The target is a SnoaL-like domain-containing protein.

Target sequence: MPNPPHGVRSTVQERRDFAEAYFAAAKSPDREQYLSLFHETAVVHDEGRSHEGLAGVRRWRDAVPPVRYRLREVTGPPAALRALAEVAGDFPGSPVTLCFTFERDEQGRITRLDITP

Starting nanobody, numbered sequentially along the chain: EVQLVESGGGVVQPGGSLRLSCAASGFTFSSYSLYWYRQAAGIERELIASITTSGVTFYVDSVKGRFTISRDNSENTMYLQMNSLRAEDTGLYYCAAENLFSLDPDDDYWGQGTLVTVSS

This is the structural model for those sequences.
Amino acid sequence: MPNPPHGVRSTVQERRDFAEAYFAAAKSPDREQYLSLFHETAVVHDEGRSHEGLAGVRRWRDAVPPVRYRLREVTGPPAALRALAEVAGDFPGSPVTLCFTFERDEQGRITRLDITP
Amino acid sequence: EVQLVESGGGVVQPGGSLRLSCAASGFTFSSYSLYWYRQAAGIERELIASITTSGVTFYVDSVKGRFTISRDNSENTMYLQMNSLRAEDTGLYYCAAENLFSLDPDDDYWGQGTLVTVSS
Repeated sequence: MPNPPHGVRSTVQERRDFAEAYFAAAKSPDREQYLSLFHETAVVHDEGRSHEGLAGVRRWRDAVPPVRYRLREVTGPPAALRALAEVAGDFPGSPVTLCFTFERDEQGRITRLDITP
Repeated sequence: EVQLVESGGGVVQPGGSLRLSCAASGFTFSSYSLYWYRQAAGIERELIASITTSGVTFYVDSVKGRFTISRDNSENTMYLQMNSLRAEDTGLYYCAAENLFSLDPDDDYWGQGTLVTVSS
């Protein structure tokens, strides 16, 4: 028997839950819990640079100063989520609106994150 | 009027336990992510635990396994259960609330703090 289908509200809730968990983890100093969101071979692409694997993602995350997030929009299917987020902090050009595009496997782990203007 | 009111702080010996509460009013509690911060004398406030609207939790390494954050949306209250307390846990503990999806930049709220002292 297949699992009961989730309604439209359930799919919307899944997007919001993931986005909230991601940005909460991003705000948290708990680096291991942040990295647990990622597949071991994940790639983060940010500011024209690629950061590969958990070691690469850790180094990239270590370099990010504390920032605040406000979500403007979360769209797309579970495997290809887009979050439009206002990012504010102590950096030139703050606040800035950035597009976070998440590719995720069937277990919901991030396989690719692109952060673009 | 928005209020976050912490309670449950006190003096406790090392290895002891305390449970902090943060009672909220004046906003839709279930729409807010919730946070515990602590501030030791002379240093910046540090985030130690958080809980999302759906109940996903995050902790700093120094409190993992010892502290448990939880929320009860029916009572508009967040909790921090603190076990195996150590002298370095001494500080002023603040609750905070943030709605990630709010368009209002002033839509984060803070309590005034409750003091926890861990001393032999």

All structures and changes in binding described here are computed predictions, not measurements.

## Step 1

Q: Is T52D+F58N+L100N predicted to be deleterious to binding?

A: Yes, severely. In the starting nanobody, Thr52 rests against target Glu20, and Phe58 covers a patch around target Ala24 and Ala25. Leu100, in CDR3, nestles among target Glu20, Phe23, Tyr69 and Leu71. The variant has no reliable pose, and no single mutation can be blamed. The starting sequence remains the working design.

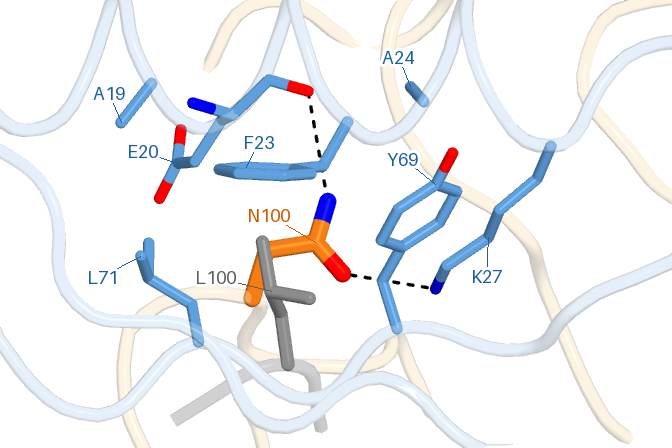
L100N near target Glu20, Phe23, Tyr69 and Leu71, with the old side chain gray, the new one orange and target residues blue. These views use one predicted model apiece and draw its polar contacts as dashes; the text counts only contacts that most of the models share.

## Step 2

Q: Is the computed effect of L100K on affinity positive, negative or null?

A: Strongly negative. Binder Leu100 occupies a largely nonpolar site and forms a backbone hydrogen bond with target Leu71. Lysine yields no dependable complex, plausibly because burying a charge there is costly.

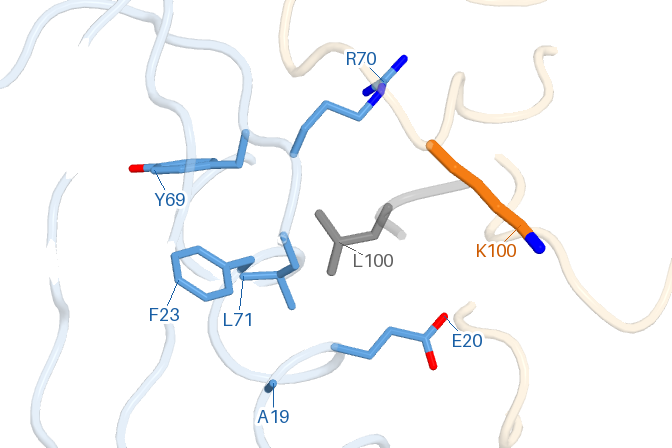
L100K overlaid on the earlier pose, near target Phe23, Tyr69 and Leu71.

## Step 3

Q: Can the F58Y+E98A+F101E variant out-bind the working design?

A: No, it is predicted to fall far short. Binder Glu98 forms salt bridges with target Lys27 and Arg70, which alanine cannot make, and binder Phe101 lies against target Arg16 and Leu71. Either loss could matter, as could the added hydroxyl at 58, but the variant cannot be placed reliably.

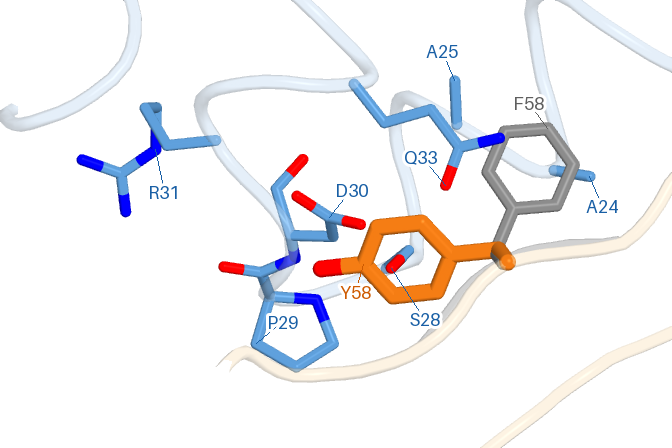
F58Y overlaid on the earlier pose, near target Ala24, Ala25, Ser28 and Gln33.

## Step 4

Q: What's the likely effect of T52E+F58Y+F101L?

A: A large loss in predicted binding, with no trustworthy pose. T52E would put an acid beside target Glu20, and F101L removes the ring that meets target Arg16 and Leu71. Repulsion and lost packing are both possible, though neither is tested alone.

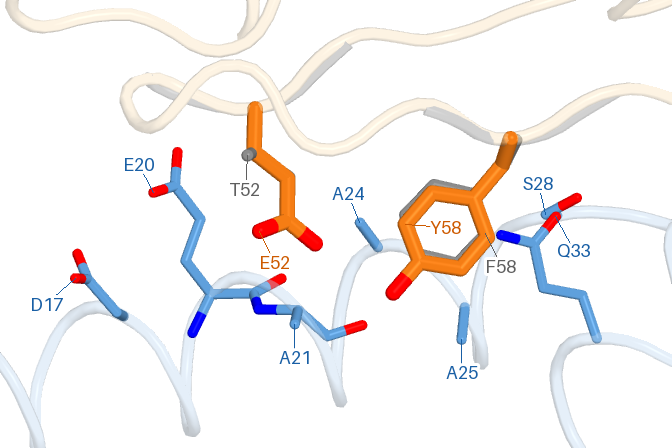
F58Y and T52E overlaid on the earlier pose, near target Glu20, Ala24 and Gln33.

## Step 5

Q: Is L100F expected to harm binding?

A: Yes, greatly, and no convincing complex emerges. Phenylalanine is hydrophobic like leucine, so the site beside target Phe23, Tyr69 and Leu71 appears to restrict size or shape as well as polarity.

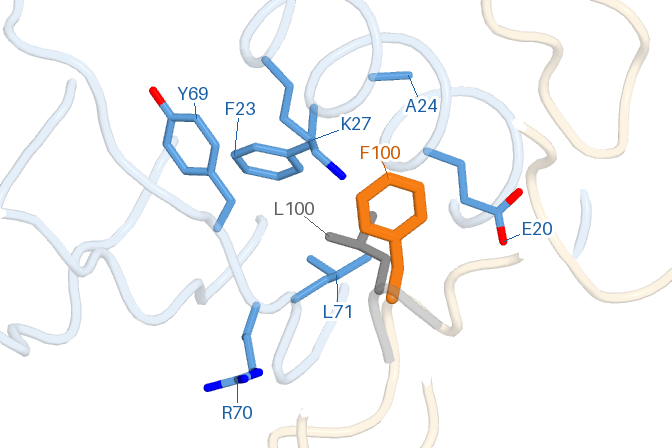
L100F among target Glu20, Phe23, Tyr69 and Leu71.

## Step 6

Q: Is the modelled effect of Y35E on affinity positive, negative or null?

A: Positive. Tyr35, in CDR1, only leans against target Lys27, whereas glutamate forms a salt bridge with it. The gain probably comes from giving that lysine a second acidic partner alongside binder Glu98. Y35E joins the working design.

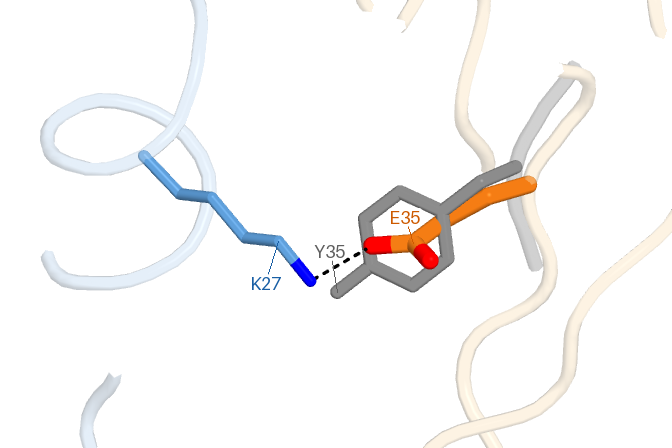
Y35E beside target Lys27.

## Step 7

Q: Can the S54R variant out-bind the working design?

A: No, its predicted binding is far weaker. Ser54, in CDR2, only grazes target Asp17 and Glu20. Arginine might seem a good match for those acids, but the variant has no reliable pose, and the contacts do not explain why.

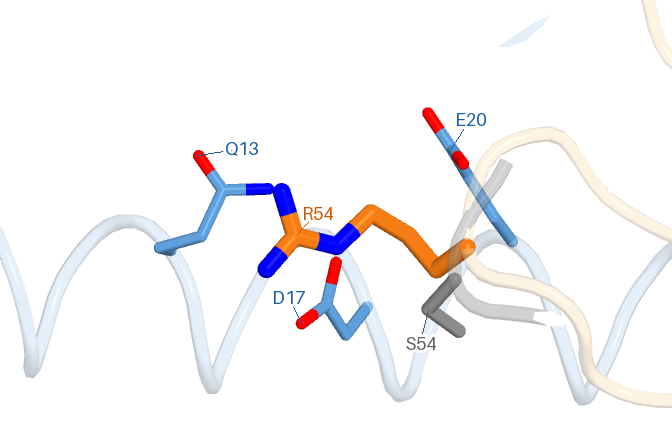
S54R near target Gln13, Asp17 and Glu20.

## Step 8

Q: What's the likely effect of F101E?

A: A steep drop in computed binding, leaving the pose uncertain. The ring of binder Phe101 lies against target Arg16 and Leu71. Glutamate could in principle pair with the arginine, so the result suggests that this site needs broad nonpolar contact more than an opposite charge.

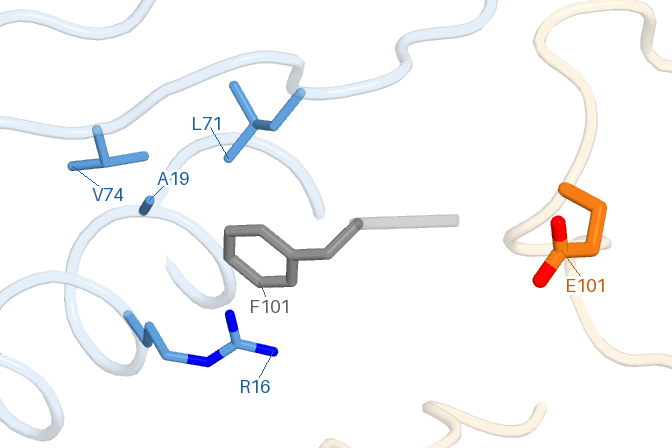
F101E overlaid on the earlier pose, near target Arg16, Leu71 and Val74.

## Step 9

Q: Is E35K+F58L predicted to be deleterious?

A: Yes, highly. E35K swaps the salt bridge to target Lys27 for a like charge, while F58L removes the ring covering target Ala24, Ala25 and Gln33. Repulsion is a reasonable suspect, but the mutations come together and give no credible pose.

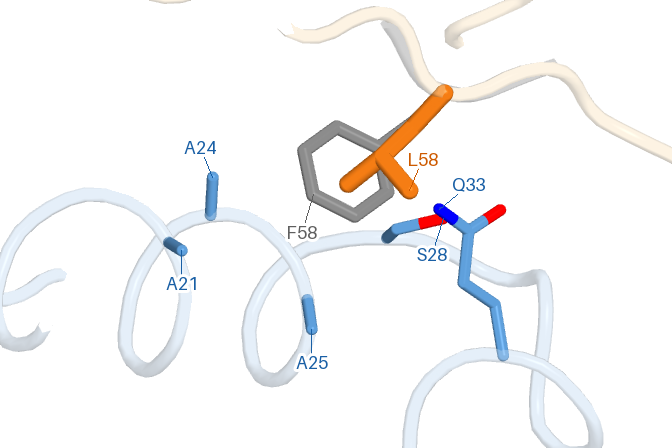
F58L overlaid on the earlier pose, near target Ala24, Ala25 and Gln33.

## Step 10

Q: Is the expected effect of F58Y+E98K on affinity positive, negative or null?

A: Sharply negative, with no dependable complex. Binder Glu98 pairs with target Lys27 and Arg70, and a lysine would probably repel both. The tyrosine at 58 may also contribute.

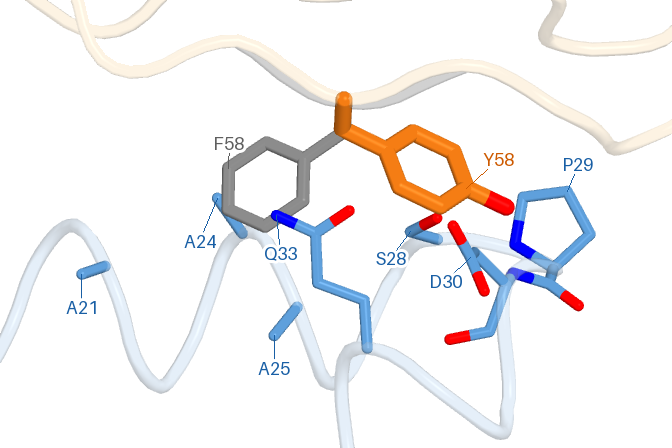
F58Y overlaid on the earlier pose, near target Ala24, Ala25 and Gln33.

## Step 11

Q: Can the F58Y+L103V variant out-bind the working design?

A: No, it falls short in the prediction. Binder Tyr58 keeps the phenylalanine's contacts, reaches target Ser28 and hydrogen-bonds to the backbone of target Ala21. Position 103 only brushes target Arg72 with either side chain. These contacts do not explain the loss, and they show that an added hydrogen bond is no guarantee of improvement.

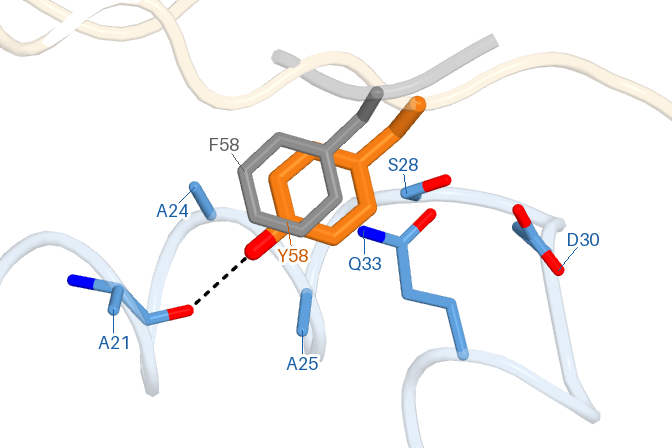
F58Y beside target Ala21, Ala24, Ala25, Ser28 and Gln33.

## Step 12

Q: What's the likely effect of F58N+F101W?

A: A gain in predicted binding. Binder Trp101 retains the contacts with target Arg16 and Leu71, extends to Val74 and Glu20, and hydrogen-bonds to that glutamate. Its larger ring offers more surface and an NH donor that phenylalanine lacks. Binder Asn58 trades the old ring's contacts for one with target Ser28.

Elsewhere, binder Leu47, Val56 and Tyr59 gain contacts with target Pro29, Ala21 and Asp30 respectively, while binder Ser33, Thr52 and the Thr53 backbone release target Glu20. Tryptophan is an appealing explanation, but its share is not isolated. Both mutations are carried forward.

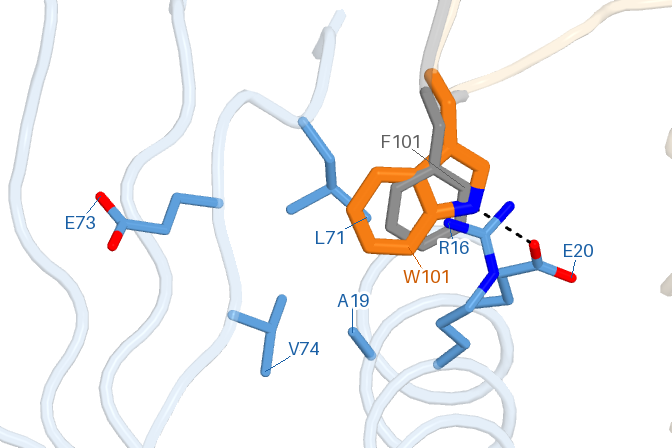
F101W among target Arg16, Glu20, Leu71 and Val74.

## Step 13

Q: Is T57A+W101F+P105D deleterious to modelled binding?

A: Yes. Binder Phe101 loses the tryptophan's hold on target Glu20 and Val74, and Ala57 loses a backbone hydrogen bond to target Gln33. Binder Asp105 only skims target Arg72. The older contacts from binder Ser33, Thr52 and Thr53 to target Glu20 return, but apparently do not compensate.

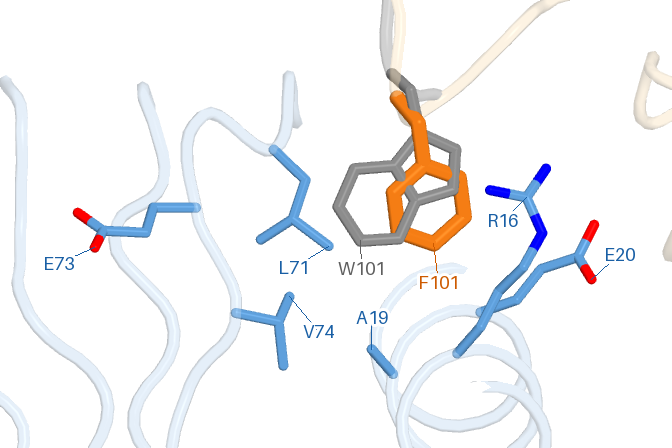
W101F near target Arg16, Glu20, Leu71 and Val74.

## Step 14

Q: In the current working design, is the predicted effect of S54R positive, negative or null?

A: Negative. Where serine hardly reaches target Asp17, arginine now lies against it and forms a salt bridge, and binder Leu100 gains contact with target Phe23. The loss is not evident from these contacts, though the cost of immobilizing and desolvating a long side chain may play a part.

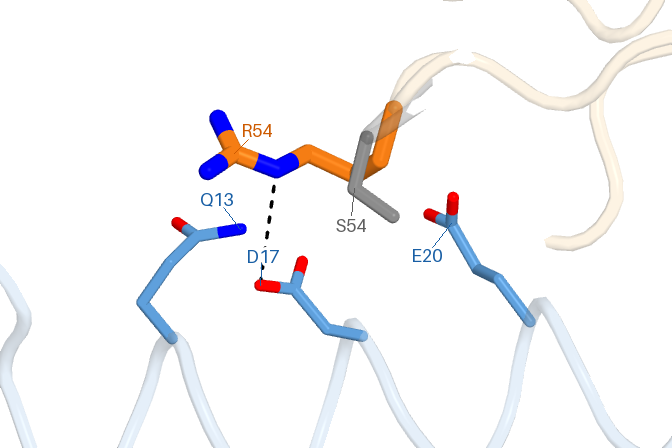
S54R beside target Gln13, Asp17 and Glu20.

## Step 15

Q: Can the V56P+L100V+L103Y variant out-bind the working design?

A: Yes, it is predicted to. Binder Val100 gives up contact with target Glu20 and Tyr69 but keeps both the packing and the backbone hydrogen bond with target Leu71. Binder Pro56 still meets target Ala21, Tyr103 still meets target Arg72, and binder Asp104 gains a backbone hydrogen bond to target Arg70.

Proline may stiffen CDR2, and tyrosine offers arginine a flat aromatic face, but the credit cannot be divided. All three mutations enter the working design.

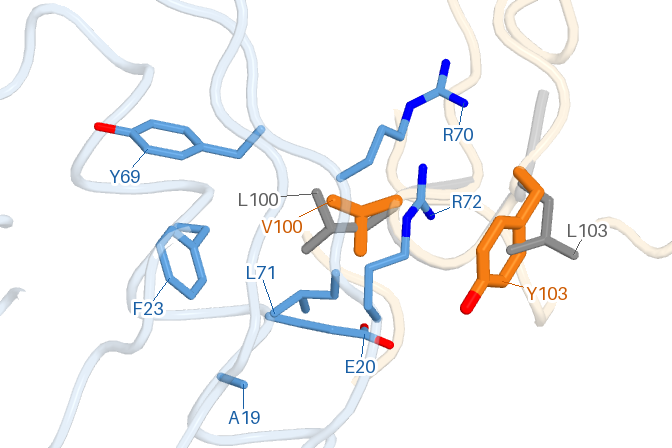
L100V and L103Y near target Tyr69, Arg70, Leu71 and Arg72.

## Step 16

Q: What's the likely effect of W101F+P105D?

A: A loss in computed binding. Position 101 again lets go of target Glu20 and Val74, and the older Glu20 contacts return. Unlike proline, binder Asp105 forms a salt bridge with target Arg72, but it also sits near the like charge of target Glu86. Target Arg70 loses its bonds to binder Glu98 and Asp104. Either mutation could be responsible.

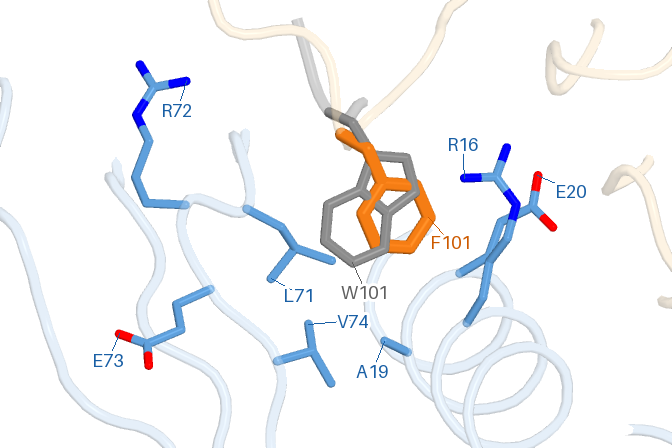
W101F beside target Arg16, Glu20, Leu71 and Val74.

## Step 17

Q: Is S54F+P105Q expected to be deleterious to binding?

A: Yes. Binder Phe54 spreads from target Asp17 onto Glu20 and Ala21, while Gln105 makes no lasting contact. Binder Pro56 and Asn58 lose touch with target Ala21 and Ala25, and Trp101 loses its hydrogen bond to target Glu20, although the older Glu20 contacts reappear. Bulk at 54 may unsettle its neighbors, which would also fit the arginine results.

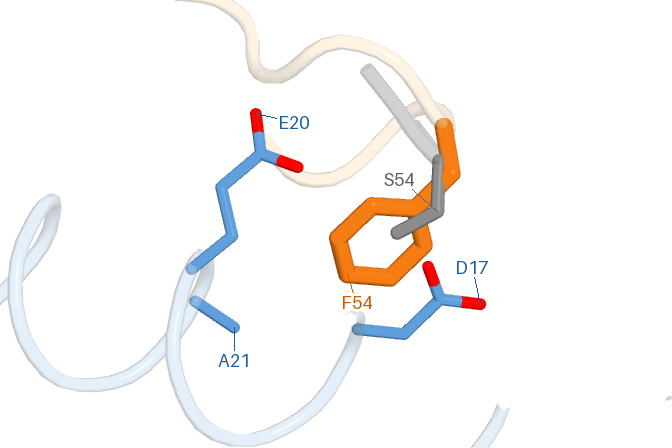
S54F against target Asp17, Glu20 and Ala21.

## The resulting design

The best design overall comes from step 15 and carries Y35E+V56P+F58N+L100V+F101W+L103Y. It is predicted to bind far better than the starting nanobody, with a confidently modelled interface.

Final sequence: EVQLVESGGGVVQPGGSLRLSCAASGFTFSSYSLEWYRQAAGIERELIASITTSGPTNYVDSVKGRFTISRDNSENTMYLQMNSLRAEDTGLYYCAAENVWSYDPDDDYWGQGTLVTVSS

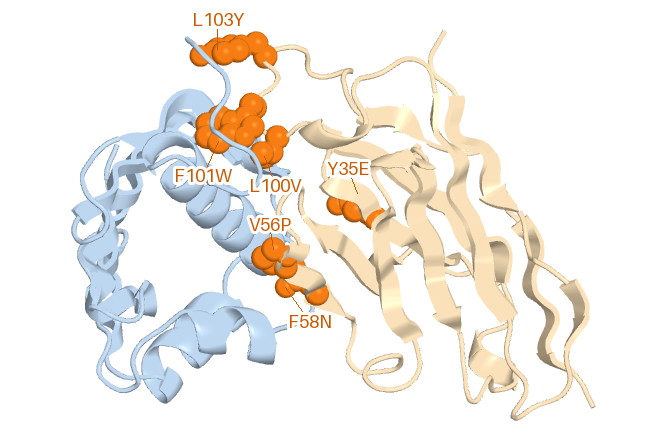
The final complex, with the target pale blue, the binder pale orange and side chains that differ from the start as orange spheres.

## What this target wants from a binder

The predictions favor acids at binder positions 35 and 98, both paired with target Lys27 and the latter also with Arg70. At 100 they favor a modest aliphatic residue, valine or leucine, whose backbone bonds to target Leu71. At 101 they favor a large aromatic, with tryptophan in the best designs spanning target Arg16, Glu20, Leu71 and Val74. Binder residues 102 to 104 continue along target Arg70 and Arg72 through backbone hydrogen bonds and the packing of Tyr103.

In CDR2, the favored combination is compact: Thr53 bonds to target Glu20, Ser54 meets target Asp17, Pro56 meets target Ala21, and Asn58 sits by target Ser28. Framework Leu47 and Val60 cover target Pro29, and Lys64 pairs with target Asp30, though these three are never varied.

The predictions disfavor charge or an aromatic ring at 100, an acid at 101 and bulk at 54. Lysine at 35 or 98, tyrosine at 58, and acids at 52 or 105 also fare poorly, but only ever appear alongside other mutations. A new salt bridge or hydrogen bond does not by itself ensure better predicted binding, so each is best judged together with the rest of the interface.